# Editing an antibody against a bacterial GIY-YIG domain protein

A methionine near the end of the target's last helix sits where all three heavy-chain binding loops of the starting antibody Fv meet. The target is a bacterial GIY-YIG domain-containing protein. Every structure and binding verdict here comes from computation, not experiment.

Target sequence: MEYYVYIIYNEVHDKYYIGQTYSLEKRITEHNLGLSKYTSKYIGGWKMIYSEKFQTREDAMKRERFLKKQKSKNFYRKLANQFMGN

Starting antibody: VH: QVQLVQSGAEVKKPGASVKVSCRASGYTFSTPSSSWVRQAPGQGLEWMGWINLIFGYTDYSQKLQGRVTMTTDTSTNTVYMELRTLQSDDTAVYYCARKIPEFRGNYFDFGFEVWGQGTTVTVSS VL: DVVMTQSPLSLPVTLGQPASISCRSSQSVLNSDGITYLNWFQQGPGQSPRRLIYKVSNRASGVPDRFSGSGSGTDFTLKISRVEAEDVGVYYCMQKLNGKGTFGGGTKVEIK

Antibody residues carry HC (heavy chain) or LC (light chain) and are numbered sequentially along each chain; residues without that prefix belong to the target. Each design is made from, and compared with, the parent sequence, meaning the best so far.

## HC F108V + LC D33E

HC F108 rests against target L24, M48 and F83, while LC D33 touches Q82. The bottom line on this pair is far poorer predicted binding.

The variant cannot be placed reliably on the target. Valine is probably too short for that hydrophobic patch, though the LC edit may share the blame.

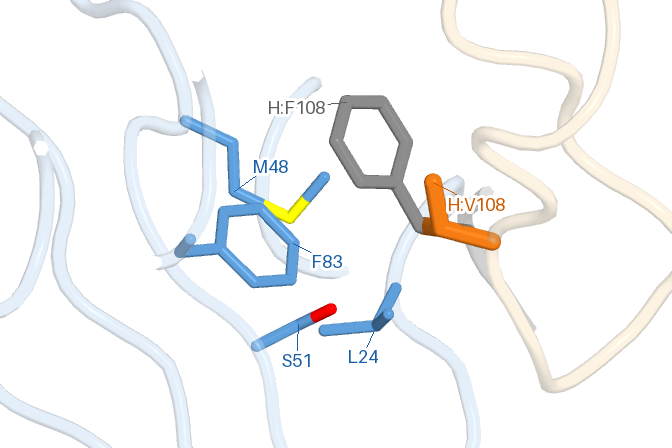
HC F108V beside target L24, M48 and F83, with the old side chain gray, the new one orange and target residues blue. Each close-up shows one of several predicted models, with close polar atoms joined by dashes; some don't hold up in repeat predictions, and the text doesn't count them.

## HC I54V

HC I54 contacts target Y9, E11 and M84. With valine here, the antibody is predicted to bind about the same, so the parent sequence stays.

One carbon shorter, valine keeps Y9 and M84 but loses E11, suggesting that this contact contributes little.

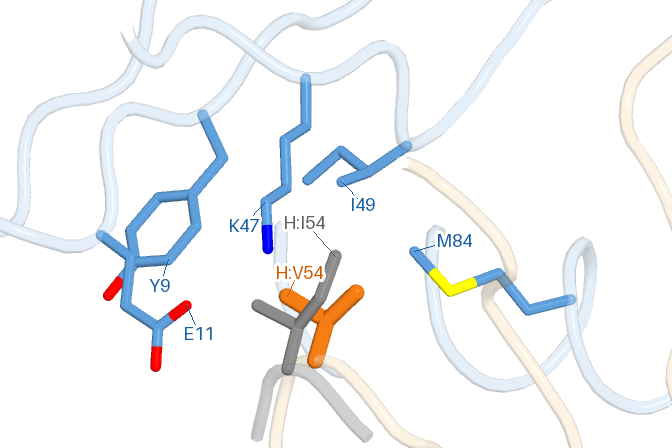
HC I54V with target Y9, E11 and M84.

## HC Y57T + LC K96N

HC Y57 lies against target N81; LC K96 hydrogen-bonds to the G85 backbone and touches N86. If both edits are applied, binding is expected to stay flat, and neither is kept.

Threonine still reaches N81, and asparagine bonds to the N86 backbone instead. Elsewhere, HC K99 loses its bond to N86 while HC N106 gains one to S23. These exchanges may roughly cancel.

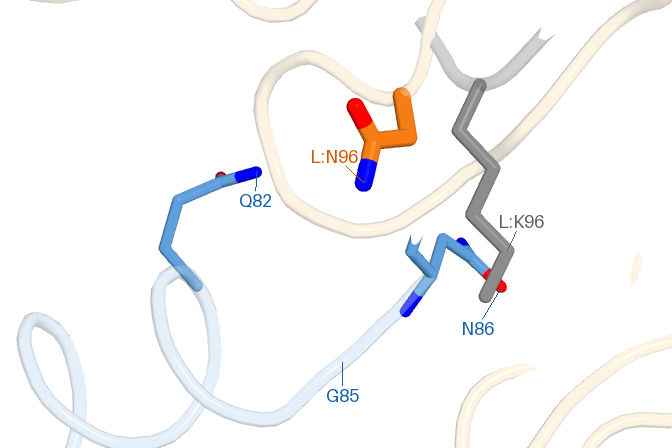
LC K96N with target Q82, G85 and N86.

## HC S33Y

The small HC S33 hydrogen-bonds to the backbone of target M84. Relative to the parent sequence, modelled binding after this edit moves downward.

Tyrosine bonds to N81 and touches M84 and G85, but the original bond disappears, as does the one from HC K99 to N86. The bulkier residue seems to cost more in backbone bonds than it earns in new contacts.

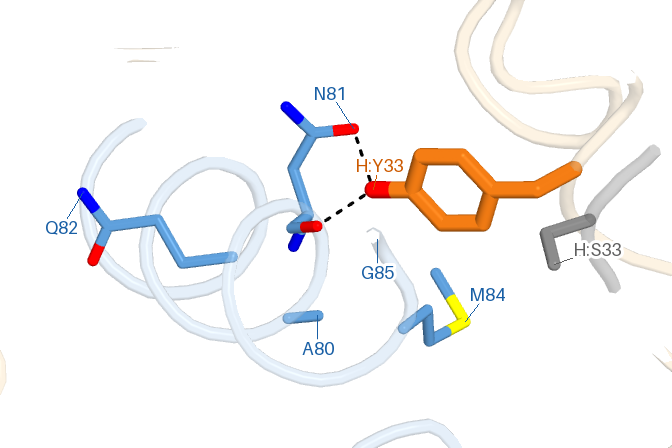
HC S33Y with target N81, M84 and G85.

## LC Y37Q

LC Y37 leans on N86, the target's last residue. The verdict on glutamine is essentially unaffected predicted binding, and the edit is set aside.

Glutamine also meets N86, and HC Y57 picks up R77. An aromatic ring appears unnecessary at this LC position.

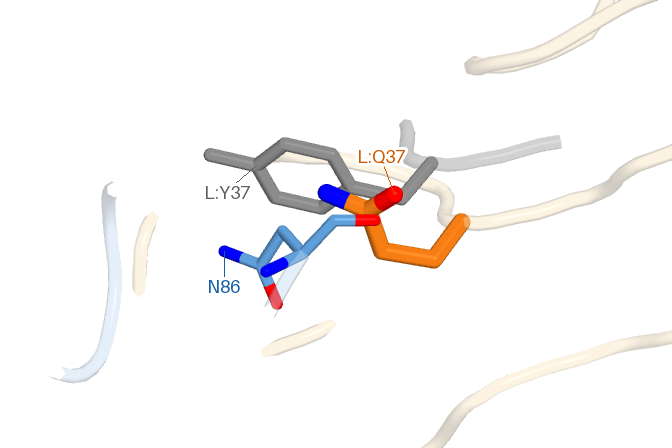
LC Y37Q with target N86.

## HC N106V + LC Y37N

HC N106 touches target S23 and shares a backbone-to-backbone hydrogen bond with L24; LC Y37 contacts N86. This variant is predicted to bind the target worse.

LC N37 adds a bond to N86, but HC V106 now touches Y4 and has lost both S23 and L24. Branched valine may disfavor the loop shape needed for the backbone bond, although neither edit is tested alone.

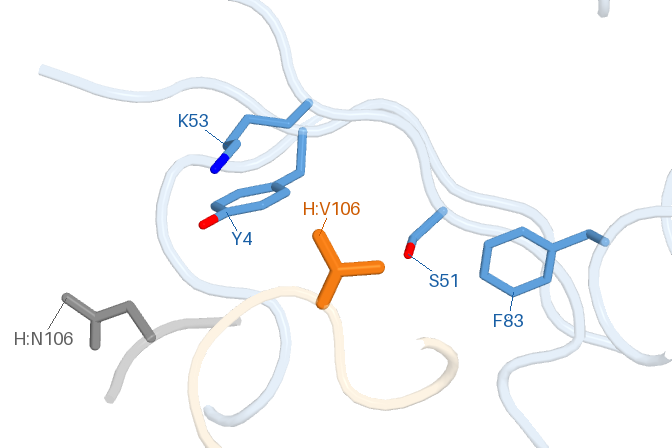
HC N106V with target Y4, S51 and F83, the old binder overlaid on the new pose.

## HC F110M

HC F110 sits against target F83 and M84. If methionine replaces it, predicted binding goes up, and this design becomes the parent sequence.

Methionine keeps both partners. Around it, HC S33 settles against M84, HC K99 bonds to the M84 backbone, and HC N106 reaches Y22. A flexible hydrophobic chain probably lets its neighbors fit more closely than the rigid ring does.

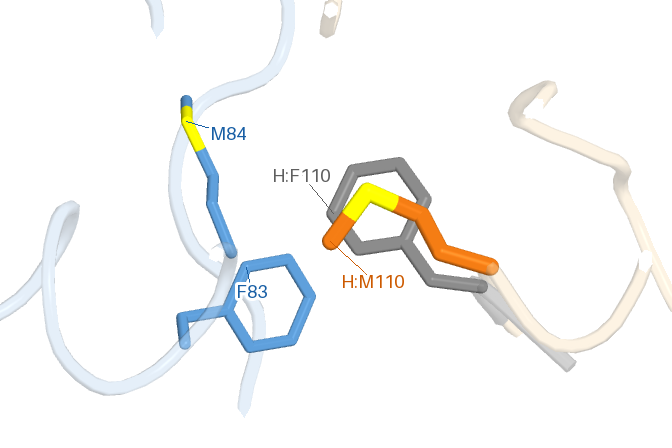
HC F110M with target F83 and M84.

## HC P32Y

HC P32 only grazes target M84. Per the model, binding moves upward with tyrosine, and the edit joins HC F110M in the parent sequence.

The ring contacts K47, M48 and M84, and the residue hydrogen-bonds to the M48 backbone. Tyrosine plausibly fills unused space between strand and helix while satisfying a polar backbone group.

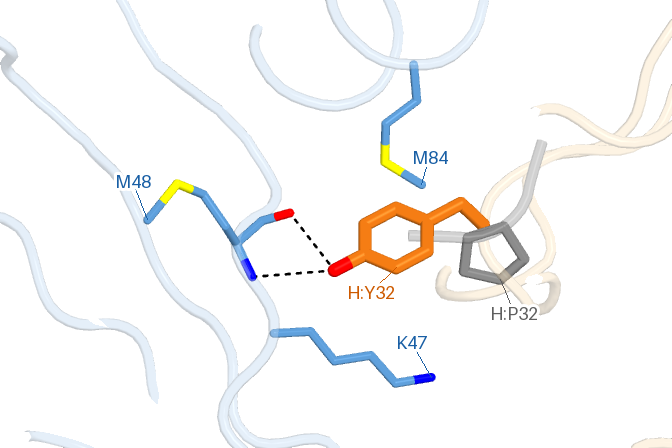
HC P32Y with target K47, M48 and M84.

## HC F55Y

HC F55 nestles among target Y9, Y16, I49, R77 and A80. The bottom line on adding a hydroxyl is much poorer predicted binding.

Tyrosine gains a hydrogen bond to Y16 but loses I49 and A80. The polar tip probably keeps the ring from seating against those nonpolar residues, and the new bond does not appear to compensate.

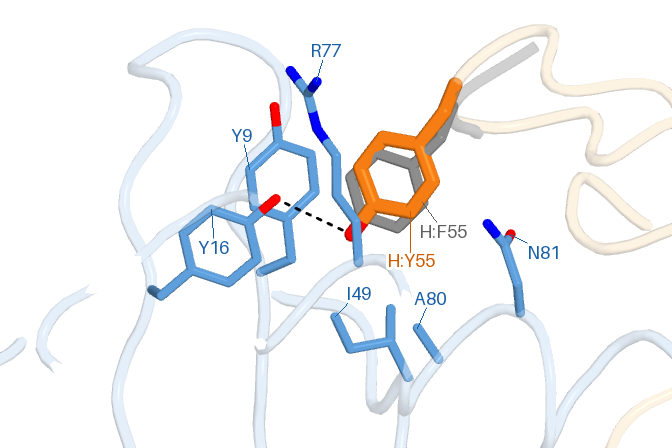
HC F55Y with target Y9, Y16, I49, R77 and A80.

## HC N52F + HC N106F

HC N52 hydrogen-bonds to target N81, and HC N106 to S23 and the L24 backbone. With two phenylalanines, the antibody is expected to bind far worse.

No dependable binding arrangement emerges, so contacts cannot explain the drop. Either ring might crowd a place suited to a smaller residue.

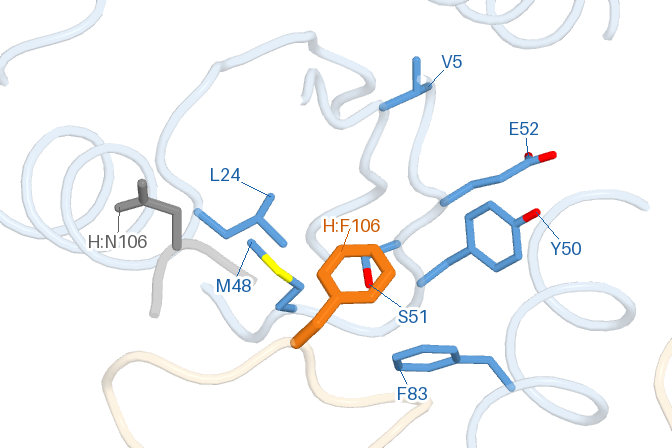
HC N106F near target L24, M48 and F83, the variant overlaid on the earlier design's pose.

## HC Y107S + LC D33N

HC Y107 touches target Y4, while LC D33 now has no consistent partner. Apply both edits and predicted binding goes up, so both enter the parent sequence.

Serine still touches Y4, LC N33 meets Q82, and HC N106 loses its bond to S23. Trimming bulk or removing a negative charge could help, but neither edit can be credited separately.

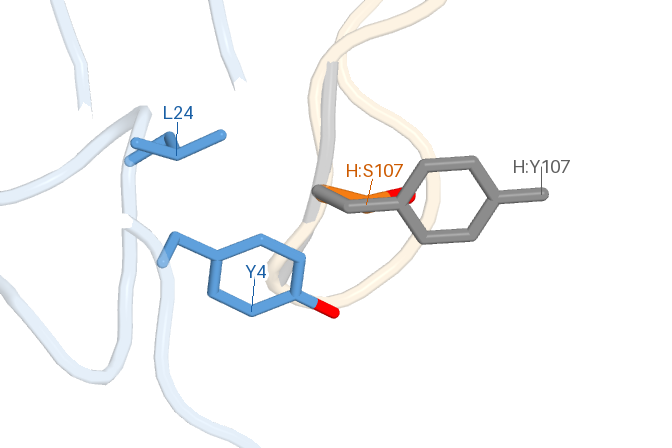
HC Y107S with target Y4 and L24.

## HC F55E

In this parent sequence, HC F55 contacts target Y9, Y16, I49 and R77. With glutamate, computed binding moves sharply downward.

Glutamate forms a salt bridge with R77 but abandons the other partners, and HC W50 and HC I54 both lose M84. A charge pair apparently cannot replace the ring's hydrophobic fit.

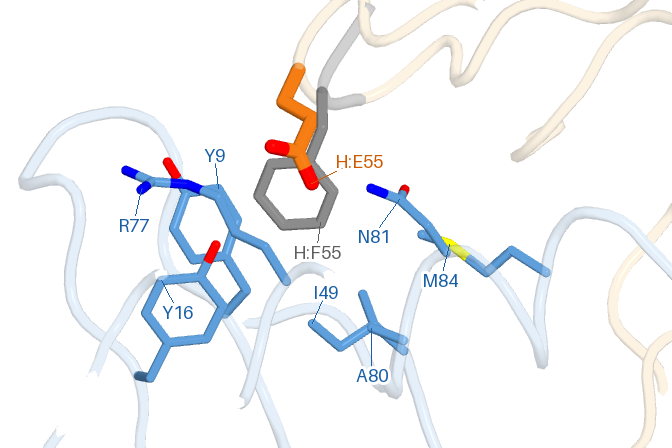
HC F55E with target Y9, Y16, I49 and R77.

## HC N52T

HC N52 makes a hydrogen bond to target N81. The verdict on threonine is poorer predicted binding.

Threonine keeps a bond to N81 and presses against N81 and M84. HC F55 also reaches M84, but HC W50 and HC I54 lose it. The branched side chain may rearrange the loop unfavorably around that methionine.

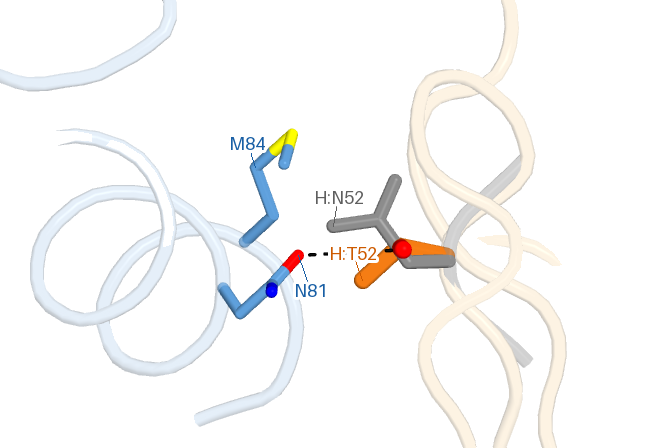
HC N52T with target N81 and M84.

## HC F55P + HC Y57H

HC F55 occupies the patch formed by target Y9, Y16, I49 and R77, and HC Y57 touches N81. This variant is predicted to bind much more weakly.

Histidine retains N81, but proline merely brushes R77, and HC I54 loses M84. Given the other edits at HC F55, the missing ring is the likelier cause.

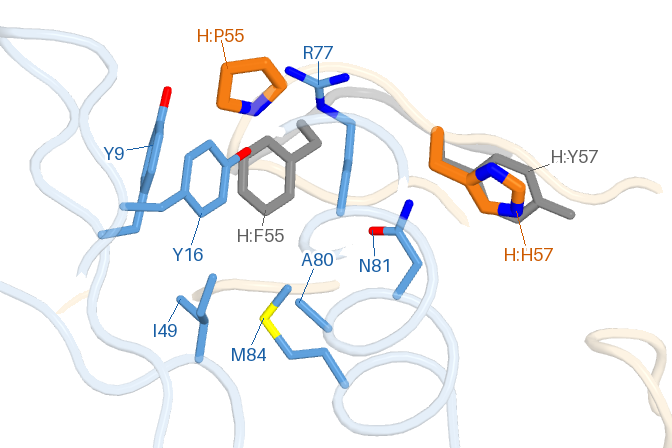
HC F55P + HC Y57H with target Y9, Y16, I49, R77 and N81.

## HC N106G

HC N106 touches target Y22 and S23 and bonds, backbone to backbone, with L24. If glycine takes its place, predicted binding stays about level, and the parent sequence stands.

Only the L24 bond survives. That suggests the main chain does the useful work here, consistent with the earlier valine design, which loses this bond.

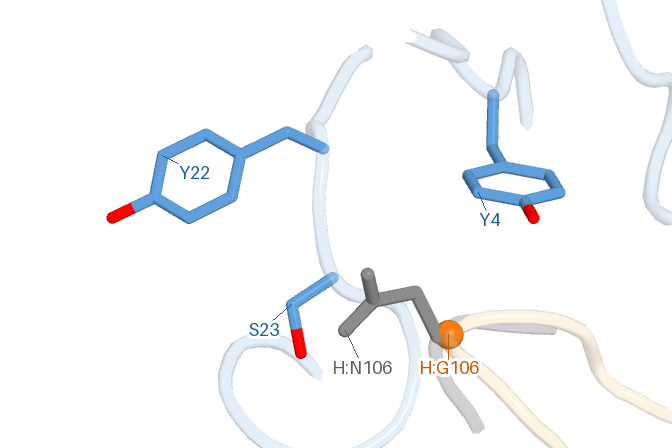
HC N106G with target Y4, Y22 and S23.

## HC F103D

HC F103 covers target L24, E25 and I28 on a helix. Relative to the parent sequence, modelled binding falls steeply.

Aspartate scarcely reaches E25. HC N106 loses Y22 and its L24 bond, and HC S107 loses Y4. Removing hydrophobic cover and placing a negative charge near E25 probably unseats this stretch of the loop.

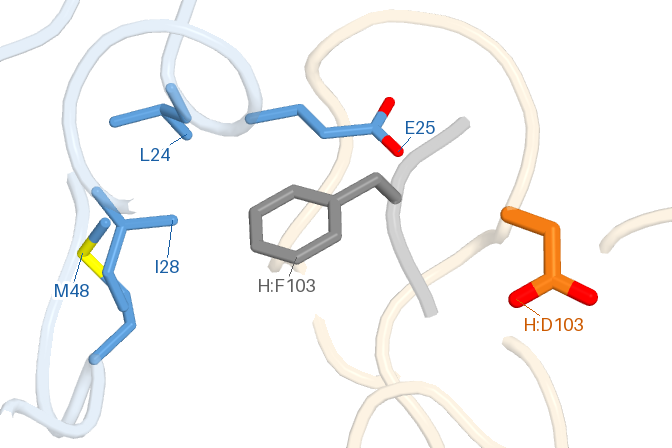
HC F103D with target L24, E25 and I28.

## HC P32Y + HC Y107S + HC F110M + LC D33N

The best design overall carries these four edits. It is predicted to bind far better than the starting antibody, with a confidently modelled interface.

Final antibody: VH: QVQLVQSGAEVKKPGASVKVSCRASGYTFSTYSSSWVRQAPGQGLEWMGWINLIFGYTDYSQKLQGRVTMTTDTSTNTVYMELRTLQSDDTAVYYCARKIPEFRGNSFDMGFEVWGQGTTVTVSS VL: DVVMTQSPLSLPVTLGQPASISCRSSQSVLNSNGITYLNWFQQGPGQSPRRLIYKVSNRASGVPDRFSGSGSGTDFTLKISRVEAEDVGVYYCMQKLNGKGTFGGGTKVEIK

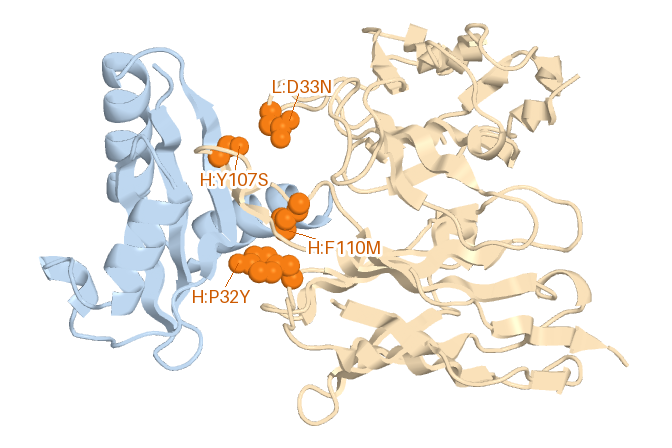
The whole final complex, with the target pale blue, the binder pale orange and side chains that differ from the start as orange spheres.

## What this target wants from a binder

The predictions favor phenylalanine at HC 55, against target Y9, Y16, I49 and R77, and at HC 103, against L24, E25 and I28. HC F108 probably serves similarly on L24, M48 and F83, though that evidence comes from a paired edit.

Around target M84, they favor flexible methionine at HC 110, tyrosine at HC 32 reaching the M48 backbone, small serine at HC 33, and asparagine at HC 52 bonding to N81. HC 106 seems mainly to need its backbone bond to L24, which asparagine and glycine both allow. HC S107 and LC N33 are favored as a pair, while HC 54, HC 57, LC 37 and LC 96 tolerate some change.

The predictions argue against polar or charged replacements for the phenylalanine anchors, against shrinking them, and against bulk or branching at the small hydrogen-bonding positions. A new hydrogen bond or salt bridge is not expected to repay the loss of a well-seated ring.